The surface that the antibody covered on the beta subunit of a Pseudomonadota nitrile hydratase was formed mainly by helices, together with a connecting loop and the C-terminal tail. Leucine and isoleucine side chains lay toward its middle, acidic and polar groups ran along one side, and the tail carried arginines.

Target sequence: MSTASEHAGQAALSICEALLLAMNDRGLLPEHEIVGVLRDAAATHENATGTEEEVQEHRSVAGLINAIIAGGNSVRRV

Starting antibody Fv: VH: QVQLQESGAEVMKPGASVKISCKATGYTFTSSRMEWVKQRPGHGLEWIGEINPRSGKAYYNEKFKGKATFTADTSSNTAYMQLSSLTSEDSAVYYCARGLFGMQYWGQGTTLTVSS VL: DIELTQSPATLSVTPGDSVSLSCRASQSVDLPLHWYQQKSHESPRLLIKYASFRASGIPSRFSGSGSGTDFTLSINSVETEDFGMYFCQQVLGEPVTFGGGTKLEIK

Co-folded model of the target and the binder:
């Protein structure tokens, strides 16, 4: 059974992808700009400072965002 | 509603070429890439490659270089795949798919039969 | 190329059974692994994204898990509309590759 925190994370990801798809559908945000939004979010975590444990948590979050970029097929073939 | 409508089934002779179309409606055609996938009976799915309709740049699985050629016509919102020098190994169902956050939208498939 | 090996090739089950389908990668694939369902005479349908996230409209009886090289699609309480082919896909490496598929049969 997922925790409330895991459910909130899944909900947030689902909403963000739905918004990005809706913007892409209407031509408001082409794929390369979607990648830019995701790269900026990953960079925020990659550049975070703190204790060793806090930095590692940020790296894990950035890793997830980078996996989402890769799963969209856009990063490798711009 | 996003829809990808592929051209109808084709029966071709060995050595010929065929061009399969994929017409996109319900979204901005140039906003995302179009993927092409091959499926032979009893086989899994094979990624052929993709095209960026905005730039016209195509990327191919090395296995299909020289076999497949992708183009896109932004005035008709249609992607095309040409298969050349057909052999019986090219008999398959061919899908187009929109490749953003996974392949969520697929064409209905085009069945190609290469008769001996 | 990253090869994806799916097992078993065929799985015969009674409706109501719970099942697990395996996908094993020849190299580590983090989260960019997806699962598709294909029913007879239909196009593939995206089920699971990023190893564990259900696509829009997918029933909660479907779930995905795994990381690295070993991934699992689970179906709790199989329904008659669930039979068909299931494919995993990796999009980390070039070329994009699919597993060979697992056929889920109602019996």
């Amino acid at each position: 059974m997922s925790t409330a925190s895991e459910h909130a994370g899944q909900a947030a990801l689902s909403i963000c992808e739905a918004l990005l798809l809706a913007m892409n559908d209407r031509g408001l945000l082409p794929e390369h700009e979607i990648v830019g939004v995701l790269r900026d979010a990953a960079a925020t975590h990659e550049n975070a400072t703190g204790t060793e444990e806090e930095v590692q948590e940020h790296r894990s979050v950035a890793g997830l965002i980078n996996a989402i970029i890769a799963g969209g097929n856009s990063v490798r073939r711009v | 509603q996003v829809q990808l409508q592929e051209s109808g089934a084709e029966v071709m002779k060995p050595g010929a070429s065929v061009k399969i179309s994929c017409k996109a409606t319900g979204y901005t055609f140039t906003s995302s890439r179009m993927e092409w996938v091959k499926q032979r009976p009893g086989h899994g799915l094979e990624w052929i490659g993709e095209i960026n309709p905005r730039s016209g740049k195509a990327y191919y699985n090395e296995k299909f270089k020289g076999k497949a050629t992708f183009t896109a016509d932004t005035s008709s919102n249609t992607a095309y795949m040409q298969l050349s020098s057909l052999t019986s190994e090219d008999s398959a169902v061919y899908y187009c798919a929109r490749g953003l956050f996974g392949m969520q939208y697929w064409g209905q498939g085009t069945t190609l039969t290469v008769s001996s | 190329d990253i090869e994806l090996t799916q097992s078993p090739a065929t799985l015969s089950v009674t409706p109501g059974d719970s099942v697990s389908l395996s996908c094993r990668a020849s190299q580590s694939v983090d989260l960019p692994l997806h699962w598709y369902q294909q029913k007879s005479h239909e196009s593939p349908r995206l089920l699971i994204k990023y190893a564990s996230f259900r696509a829009s409209g997918i029933p909660s009886r479907f779930s995905g898990s795994g990381s690295g090289t070993d991934f699992t699609l689970s179906i709790n309480s199989v329904e008659t509309e669930d039979f068909g082919m299931y494919f995993c896909q990796q999009v980390l490496g070039e070329p994009v590759t699919f597993g060979g598929g697992t056929k889920l049969e109602i019996k």

Residues marked HC or LC belong to the antibody's heavy or light chain, numbered sequentially along each, and unmarked residues belong to the target. All structures and binding outcomes were estimated by computation, and none was measured. Each variant was built on, and compared with, the best design up to that point, called the template.

The first variant combined HC Gly99 to Pro with LC Phe53 to Met. The glycine had grazed Glu31, Gly72 and Asn73, and the phenylalanine had rested against Gln10 and Leu13. For this pair, predicted binding was about steady, and the template stayed. The methionine kept only Leu13, the proline brushed Gly71 and Gly72, and HC Trp47 left Arg77. Either both mutations were tolerated or their effects cancelled.

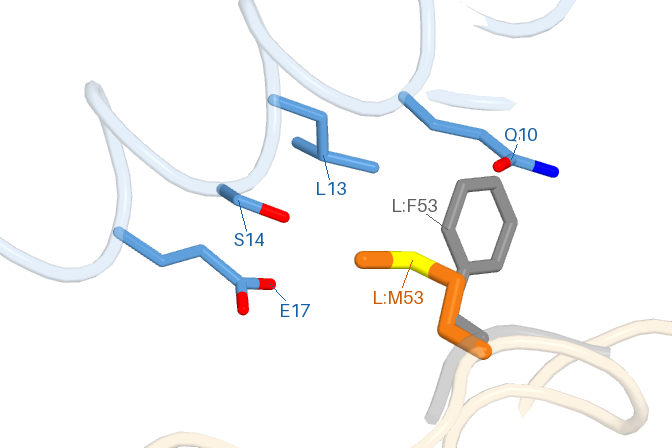
LC Phe53 to Met near Gln10, Leu13 and Glu17, with the old side chain gray, the new one orange and target residues blue. The close-ups each come from a single predicted structure, whose polar contacts are dashed; a bond that most other predictions lack is treated as absent in the text.

HC Gly99, in CDR-H3 at the edge of contact with Glu31, Gly72 and Asn73, was next changed to Ala. This variant was predicted to bind more strongly and became the template. The contacts did not explain the gain: the alanine hardly reached the target, and HC Tyr59 lost a hydrogen bond to the Arg77 backbone. A methyl group may have steadied the loop, since alanine allows fewer backbone conformations than glycine.

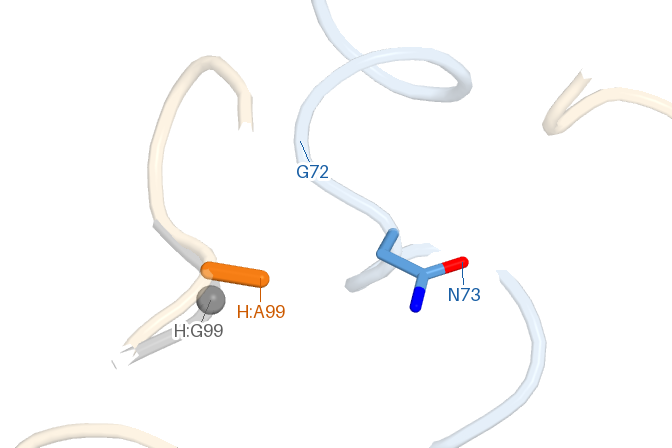
HC Gly99 to Ala beside Gly72 and Asn73.

HC Arg33 to Ser was paired with LC Pro32 to Ala. The arginine had formed a salt bridge with Glu31 but lay close to the like-charged Arg77, while the proline had leaned on Ala67 and Ala70. The sequence containing both was predicted to bind more tightly, and both were carried forward. The serine held Glu31 through a backbone hydrogen bond, the alanine made lighter contact than the proline, and HC Glu35 reached Asn73. Relief of charge repulsion may have outweighed the lost salt bridge, although neither mutation was tried alone.

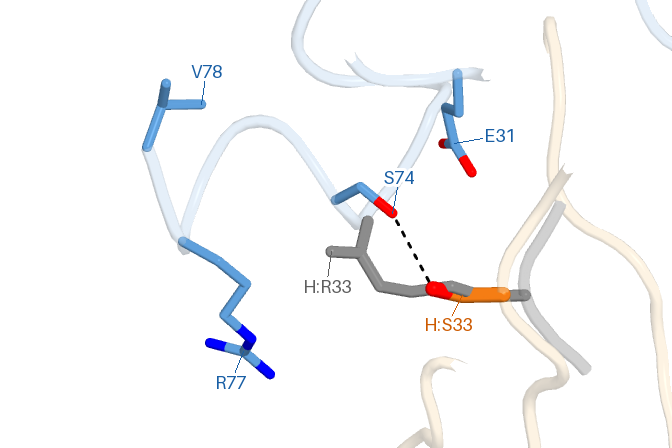
HC Arg33 to Ser with Glu31, Ser74 and Arg77.

Another variant joined HC Leu100 to Thr, LC Leu31 to Ile and LC Tyr50 to Glu. HC Leu100 had nestled among Leu21, Asn24, Glu31 and Ile34, and LC Leu31 had touched Leu64. The tyrosine had hydrogen-bonded to Glu17 while covering Leu64, Ala67 and Ile68. The predicted effect on binding was strongly negative, and the variant was set aside. The threonine reached only Leu21, the isoleucine retained Leu64, and the glutamate sat near Glu17. Lost nonpolar contact and repulsion between acids probably both contributed.

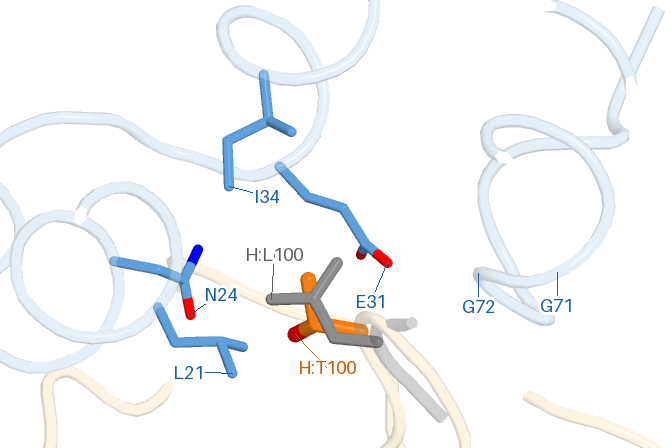
HC Leu100 to Thr among Leu21, Asn24, Glu31 and Ile34.

LC Leu31, the CDR-L1 neighbor of Leu64, was then changed to Ile by itself. Taken alone, this mutation was expected to loosen binding, and it was not kept. The isoleucine touched both Leu64 and Ala67, but LC Tyr50 lost its hydrogen bond to Glu17 and HC Glu35 left Asn73. Branching nearer the backbone may have shifted the fit enough to disturb these contacts.

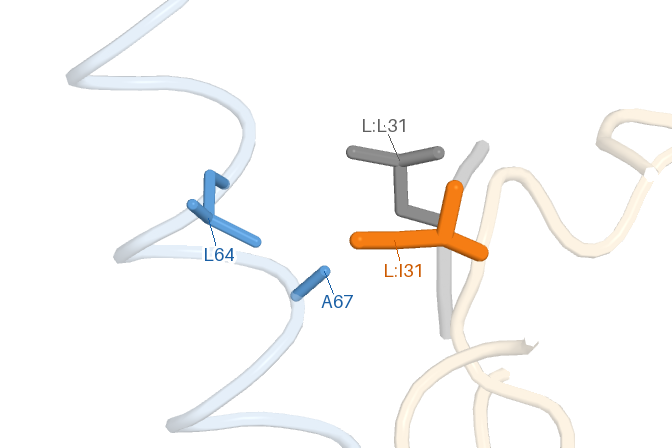
LC Leu31 to Ile beside Leu64 and Ala67.

HC Tyr27 to Leu, HC Ser31 to Ala and HC Gly102 to Asp were made together. The tyrosine had lain against Asp25, the serine had hydrogen-bonded to Asn24 and the Glu31 backbone, and the glycine had skimmed Gly71. For this combination, predicted binding was much lower, so the template stood. The leucine scarcely met Asp25, the alanine lacked the hydroxyl that had bonded to the Asn24 backbone, and the aspartate found no clear partner. A weakened CDR-H1 hold or an unpaired charge could have been responsible.

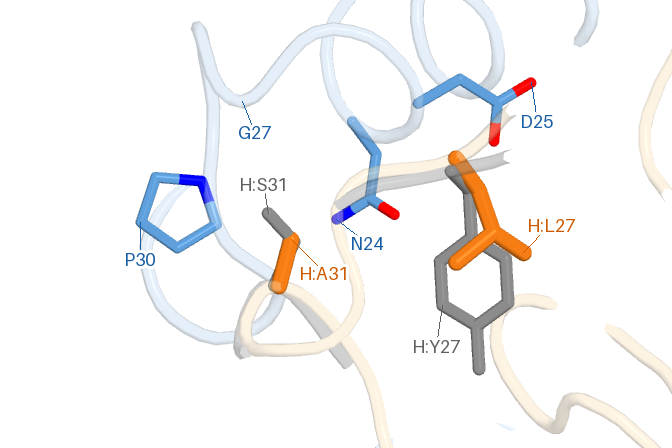
HC Ser31 to Ala and HC Tyr27 to Leu near Asn24, Asp25 and Gly27.

HC Ser31 to Arg was combined with HC Ala99 to Gly. The serine had bonded to Asn24 and Glu31, and the alanine had lightly touched Glu31 and the stretch from Gly71 to Asn73. The variant was predicted to bind far less strongly than the template and was dropped. Its position on the target could not be modelled reliably. The return to glycine undid an earlier gain, and arginine may have been too bulky for a site so near the target backbone.

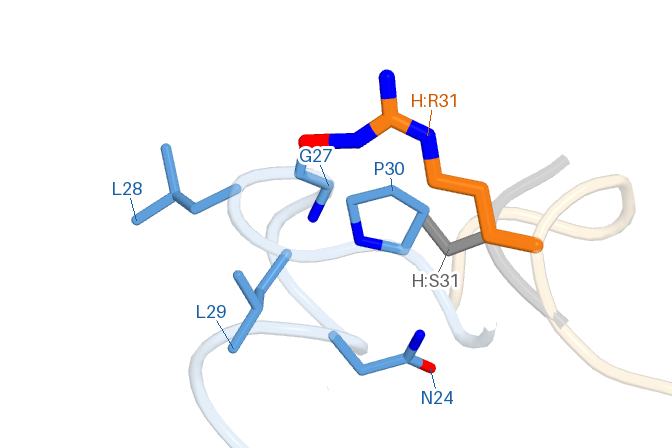
HC Ser31 to Arg near Asn24, Gly27 and Pro30.

HC Arg54 to Lys accompanied LC Phe53 to Leu. The arginine had hydrogen-bonded to His32, and the phenylalanine had spanned Leu13 and Leu64. In the prediction, this sequence bound more loosely, and it went no further. The lysine made no lasting contact, and the leucine reached Leu13 but not Leu64. Each substitute preserved the general chemistry but apparently lacked the reach of the original.

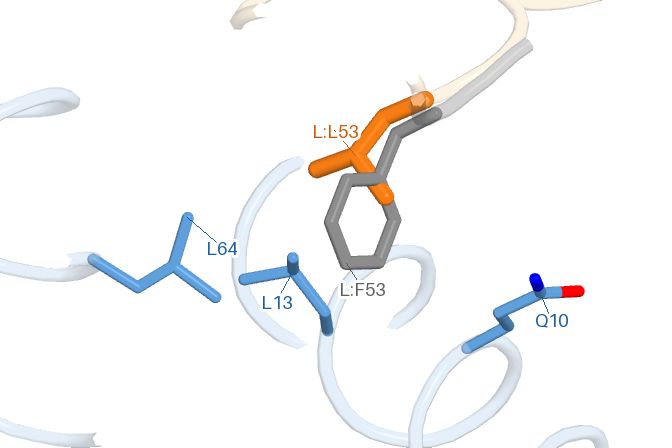
LC Phe53 to Leu with Gln10, Leu13 and Leu64.

LC Tyr50 to Phe removed just the hydroxyl from a CDR-L2 residue that had bonded to Glu17 and covered Leu64, Ala67 and Ile68. The computed effect on binding was large and negative, and the tyrosine was retained. The phenylalanine still met Ala67 and Ile68 but lost Glu17 and Leu64. The hydroxyl probably both satisfied the carboxylate and positioned the ring, a role that glutamate had also been unable to fill.

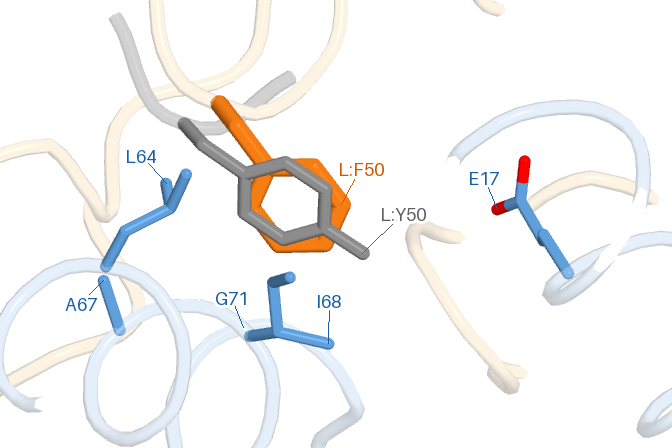
LC Tyr50 to Phe with Glu17, Leu64, Ala67 and Ile68.

HC Tyr27 to Arg, HC Ser33 to Ala and HC Leu100 to Ser came next. The original residues had respectively touched Asp25, bonded to Glu31 through the backbone, and filled the space by Leu21 and Ile34. Taken together, the mutations were expected to weaken binding greatly, and none was kept. No dependable model of the complex emerged. As with threonine, a small polar residue at HC 100 probably served the nonpolar patch poorly, though the other mutations may have shared the cost.

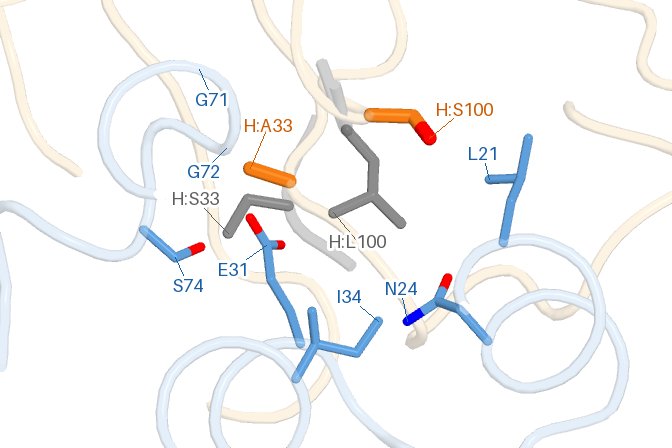
HC Leu100 to Ser and HC Ser33 to Ala, laid onto the template's pose, near Leu21, Glu31 and Ile34.

HC Ser55, a CDR-H2 residue with no consistent target contact, was changed to Asp. For this mutation, predicted binding was essentially unchanged, and the template remained. The aspartate also stayed clear of the target, which probably explained why the added charge mattered so little.

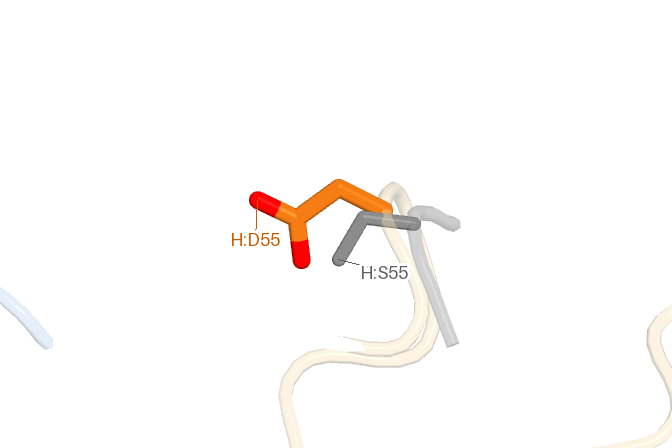
HC Ser55 to Asp, with no target residue near enough to be drawn.

HC Ala99 to Arg and HC Phe101 to Val both altered CDR-H3. The alanine had made only glancing contacts, whereas the phenylalanine had pressed against Glu17, Leu20 and Ile68. The variant was predicted to bind less strongly and was not adopted. The arginine hydrogen-bonded to Asn73 and the Gly71 backbone but approached the positive Arg76. The valine kept only Ile68, and HC Leu100 lost Ile34. The new bonds apparently did not repay the repulsion and reduced nonpolar contact.

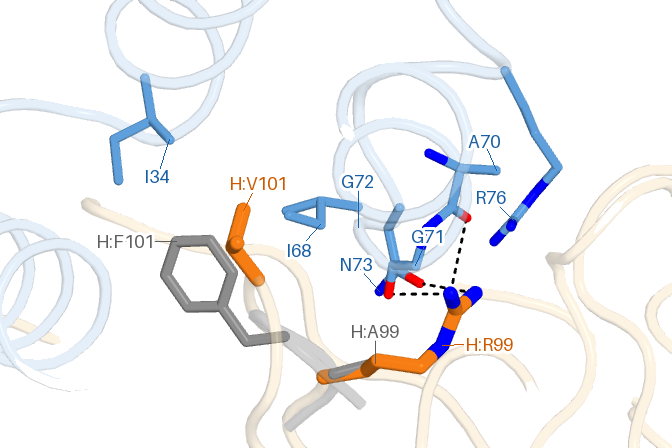
HC Phe101 to Val and HC Ala99 to Arg near Ile68, Gly71, Asn73 and Arg76.

HC Asn52 to Tyr, HC Arg54 to Tyr and LC Val96 to Pro were introduced together. The asparagine had made no stable contact, the arginine had bonded to His32, and the valine had brushed Asn73 and Arg76. This sequence was predicted to bind more tightly and became the template. HC Tyr52 lay against Glu31, His32 and Val75, hydrogen-bonding to His32 and to the Glu31 backbone. HC Tyr54 covered Pro30 and His32, and both the proline and LC Glu94 met Arg77. The rings probably helped by extending the interface over a little-used edge, though the credit belonged to the set.

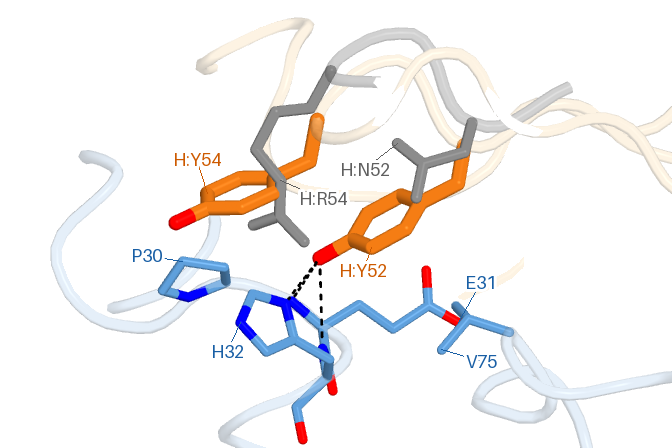
HC Asn52 to Tyr and HC Arg54 to Tyr with Pro30, Glu31, His32 and Val75.

HC Arg98 to Tyr was paired with HC Leu100 to Asn. The arginine had formed a salt bridge with Asp25 and a hydrogen bond with Asn24, and the leucine had occupied the Leu21 and Ile34 patch. The predicted effect was sharply negative, and the pair was discarded. The variant could not be placed on the target with confidence, plausibly because it had given up a charge pair and a nonpolar anchor at once.

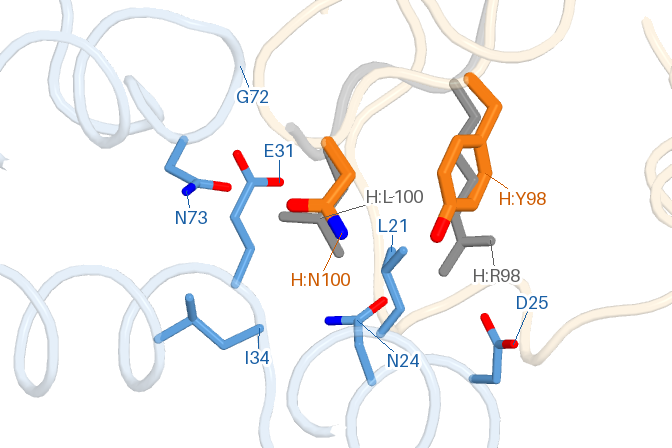
HC Leu100 to Asn and HC Arg98 to Tyr, laid onto the template's pose, near Leu21, Asn24, Asp25 and Ile34.

HC Tyr52, which had engaged Glu31, His32 and Val75, was changed to Leu. On its own, this mutation was expected to reduce binding, so the tyrosine stayed. The leucine found no regular partner, and HC Tyr54 also lost Pro30 and His32. Neither leucine nor the original asparagine engaged this edge, suggesting that it needed a long aromatic side chain with a polar tip, which may also have supported the neighboring ring.

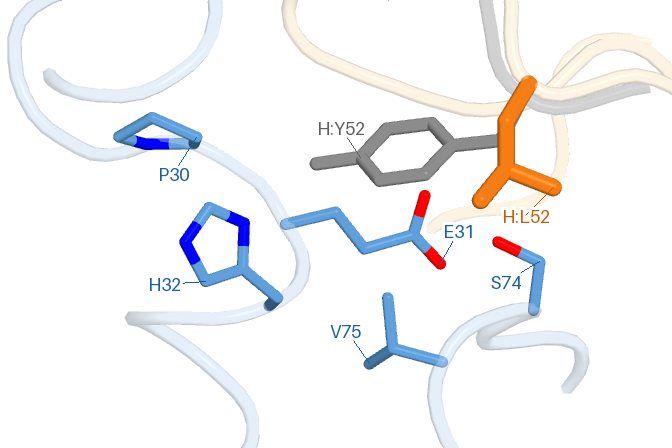
HC Tyr52 to Leu near Pro30, Glu31, His32 and Val75.

LC Ala32 to Met, LC Phe53 to Tyr and LC Pro96 to Tyr replaced residues that had touched, respectively, Ala67, the Leu13 and Leu64 pair, and Arg77. For this set, predicted binding was lower, and the template was kept. The methionine added Ala70 and LC Tyr53 preserved the ring's contacts, but LC Tyr96 lost Arg77. HC Trp47 also left Arg77, HC Tyr52 left Val75, and HC Gly102 lost its backbone bond to Gly71. The extra bulk may have displaced the target's tail.

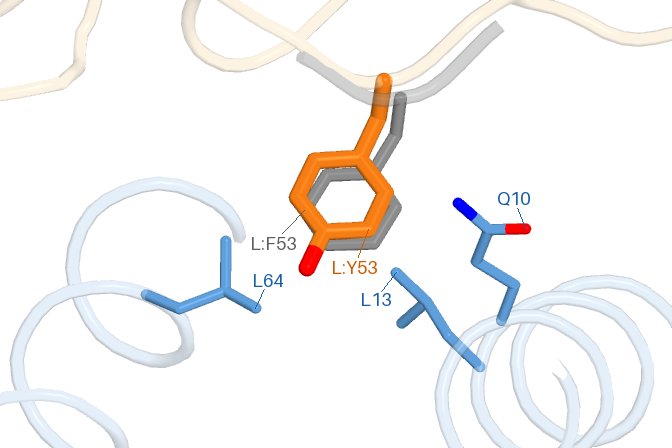
LC Phe53 to Tyr with Gln10, Leu13 and Leu64.

HC Tyr59 to Asn was combined with HC Arg98 to Asn. The tyrosine had lain along Arg77 and Val78, and the arginine had held Asn24 and Asp25. The variant was predicted to bind much less strongly and was rejected. No trustworthy binding arrangement was found, perhaps because contacts at separate edges of the interface had been removed together.

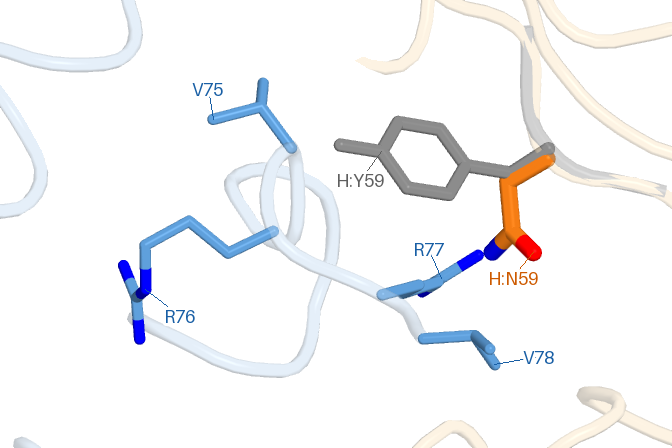
HC Tyr59 to Asn, laid onto the template's pose, near Val75, Arg77 and Val78.

HC Arg98 to Asn was also made singly, again replacing the partner of Asn24 and Asp25. This sequence was predicted to bind more loosely and was not kept. The short, neutral asparagine held neither residue, and the more distant contacts of HC Trp47 and LC Glu94 with Arg77 lapsed. The salt bridge therefore seemed to help seat the antibody. The loss was smaller than in the preceding pair, implying that HC Tyr59 contributed as well.

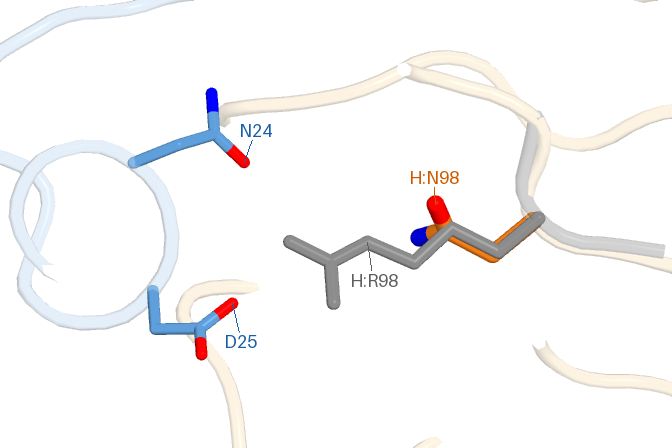
HC Arg98 to Asn beside Asn24 and Asp25.

The best design overall carried HC Ser33, Tyr52, Tyr54 and Ala99, with LC Ala32 and Pro96. It was predicted to bind far better than the starting antibody, although its modelled interface was only moderately certain.

Final antibody Fv: VH: QVQLQESGAEVMKPGASVKISCKATGYTFTSSSMEWVKQRPGHGLEWIGEIYPYSGKAYYNEKFKGKATFTADTSSNTAYMQLSSLTSEDSAVYYCARALFGMQYWGQGTTLTVSS VL: DIELTQSPATLSVTPGDSVSLSCRASQSVDLALHWYQQKSHESPRLLIKYASFRASGIPSRFSGSGSGTDFTLSINSVETEDFGMYFCQQVLGEPPTFGGGTKLEIK

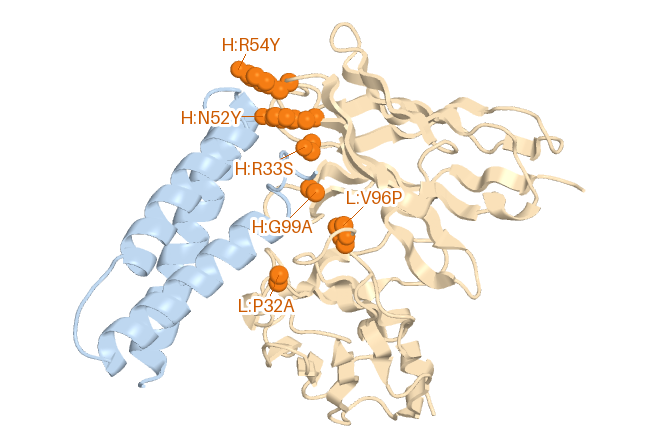
The whole final complex, with the target pale blue, the antibody pale orange and side chains that differ from the start as orange spheres.

The predictions favored a nonpolar center framed by well-placed polar groups. The clearest preferences, each supported by a single mutation, were tyrosine at LC 50 for Glu17, arginine at HC 98 for Asn24 and Asp25, tyrosine at HC 52 for Glu31 and His32, alanine over glycine at HC 99, and leucine over isoleucine at LC 31. Evidence from combined mutations favored large hydrophobic residues at HC 100 and HC 101 over Leu20, Leu21, Ile34 and Ile68, serines at HC 31 and HC 33, and aromatic rings at HC 54 and HC 59 against Pro30 and the tail.

The same predictions argued against small polar residues in the center, loss of the hydroxyl facing Glu17, and extra bulk at LC 96 beside the tail. They also appeared to disfavor like charges facing one another, whether an acid near Glu17 or an arginine near Arg76 or Arg77.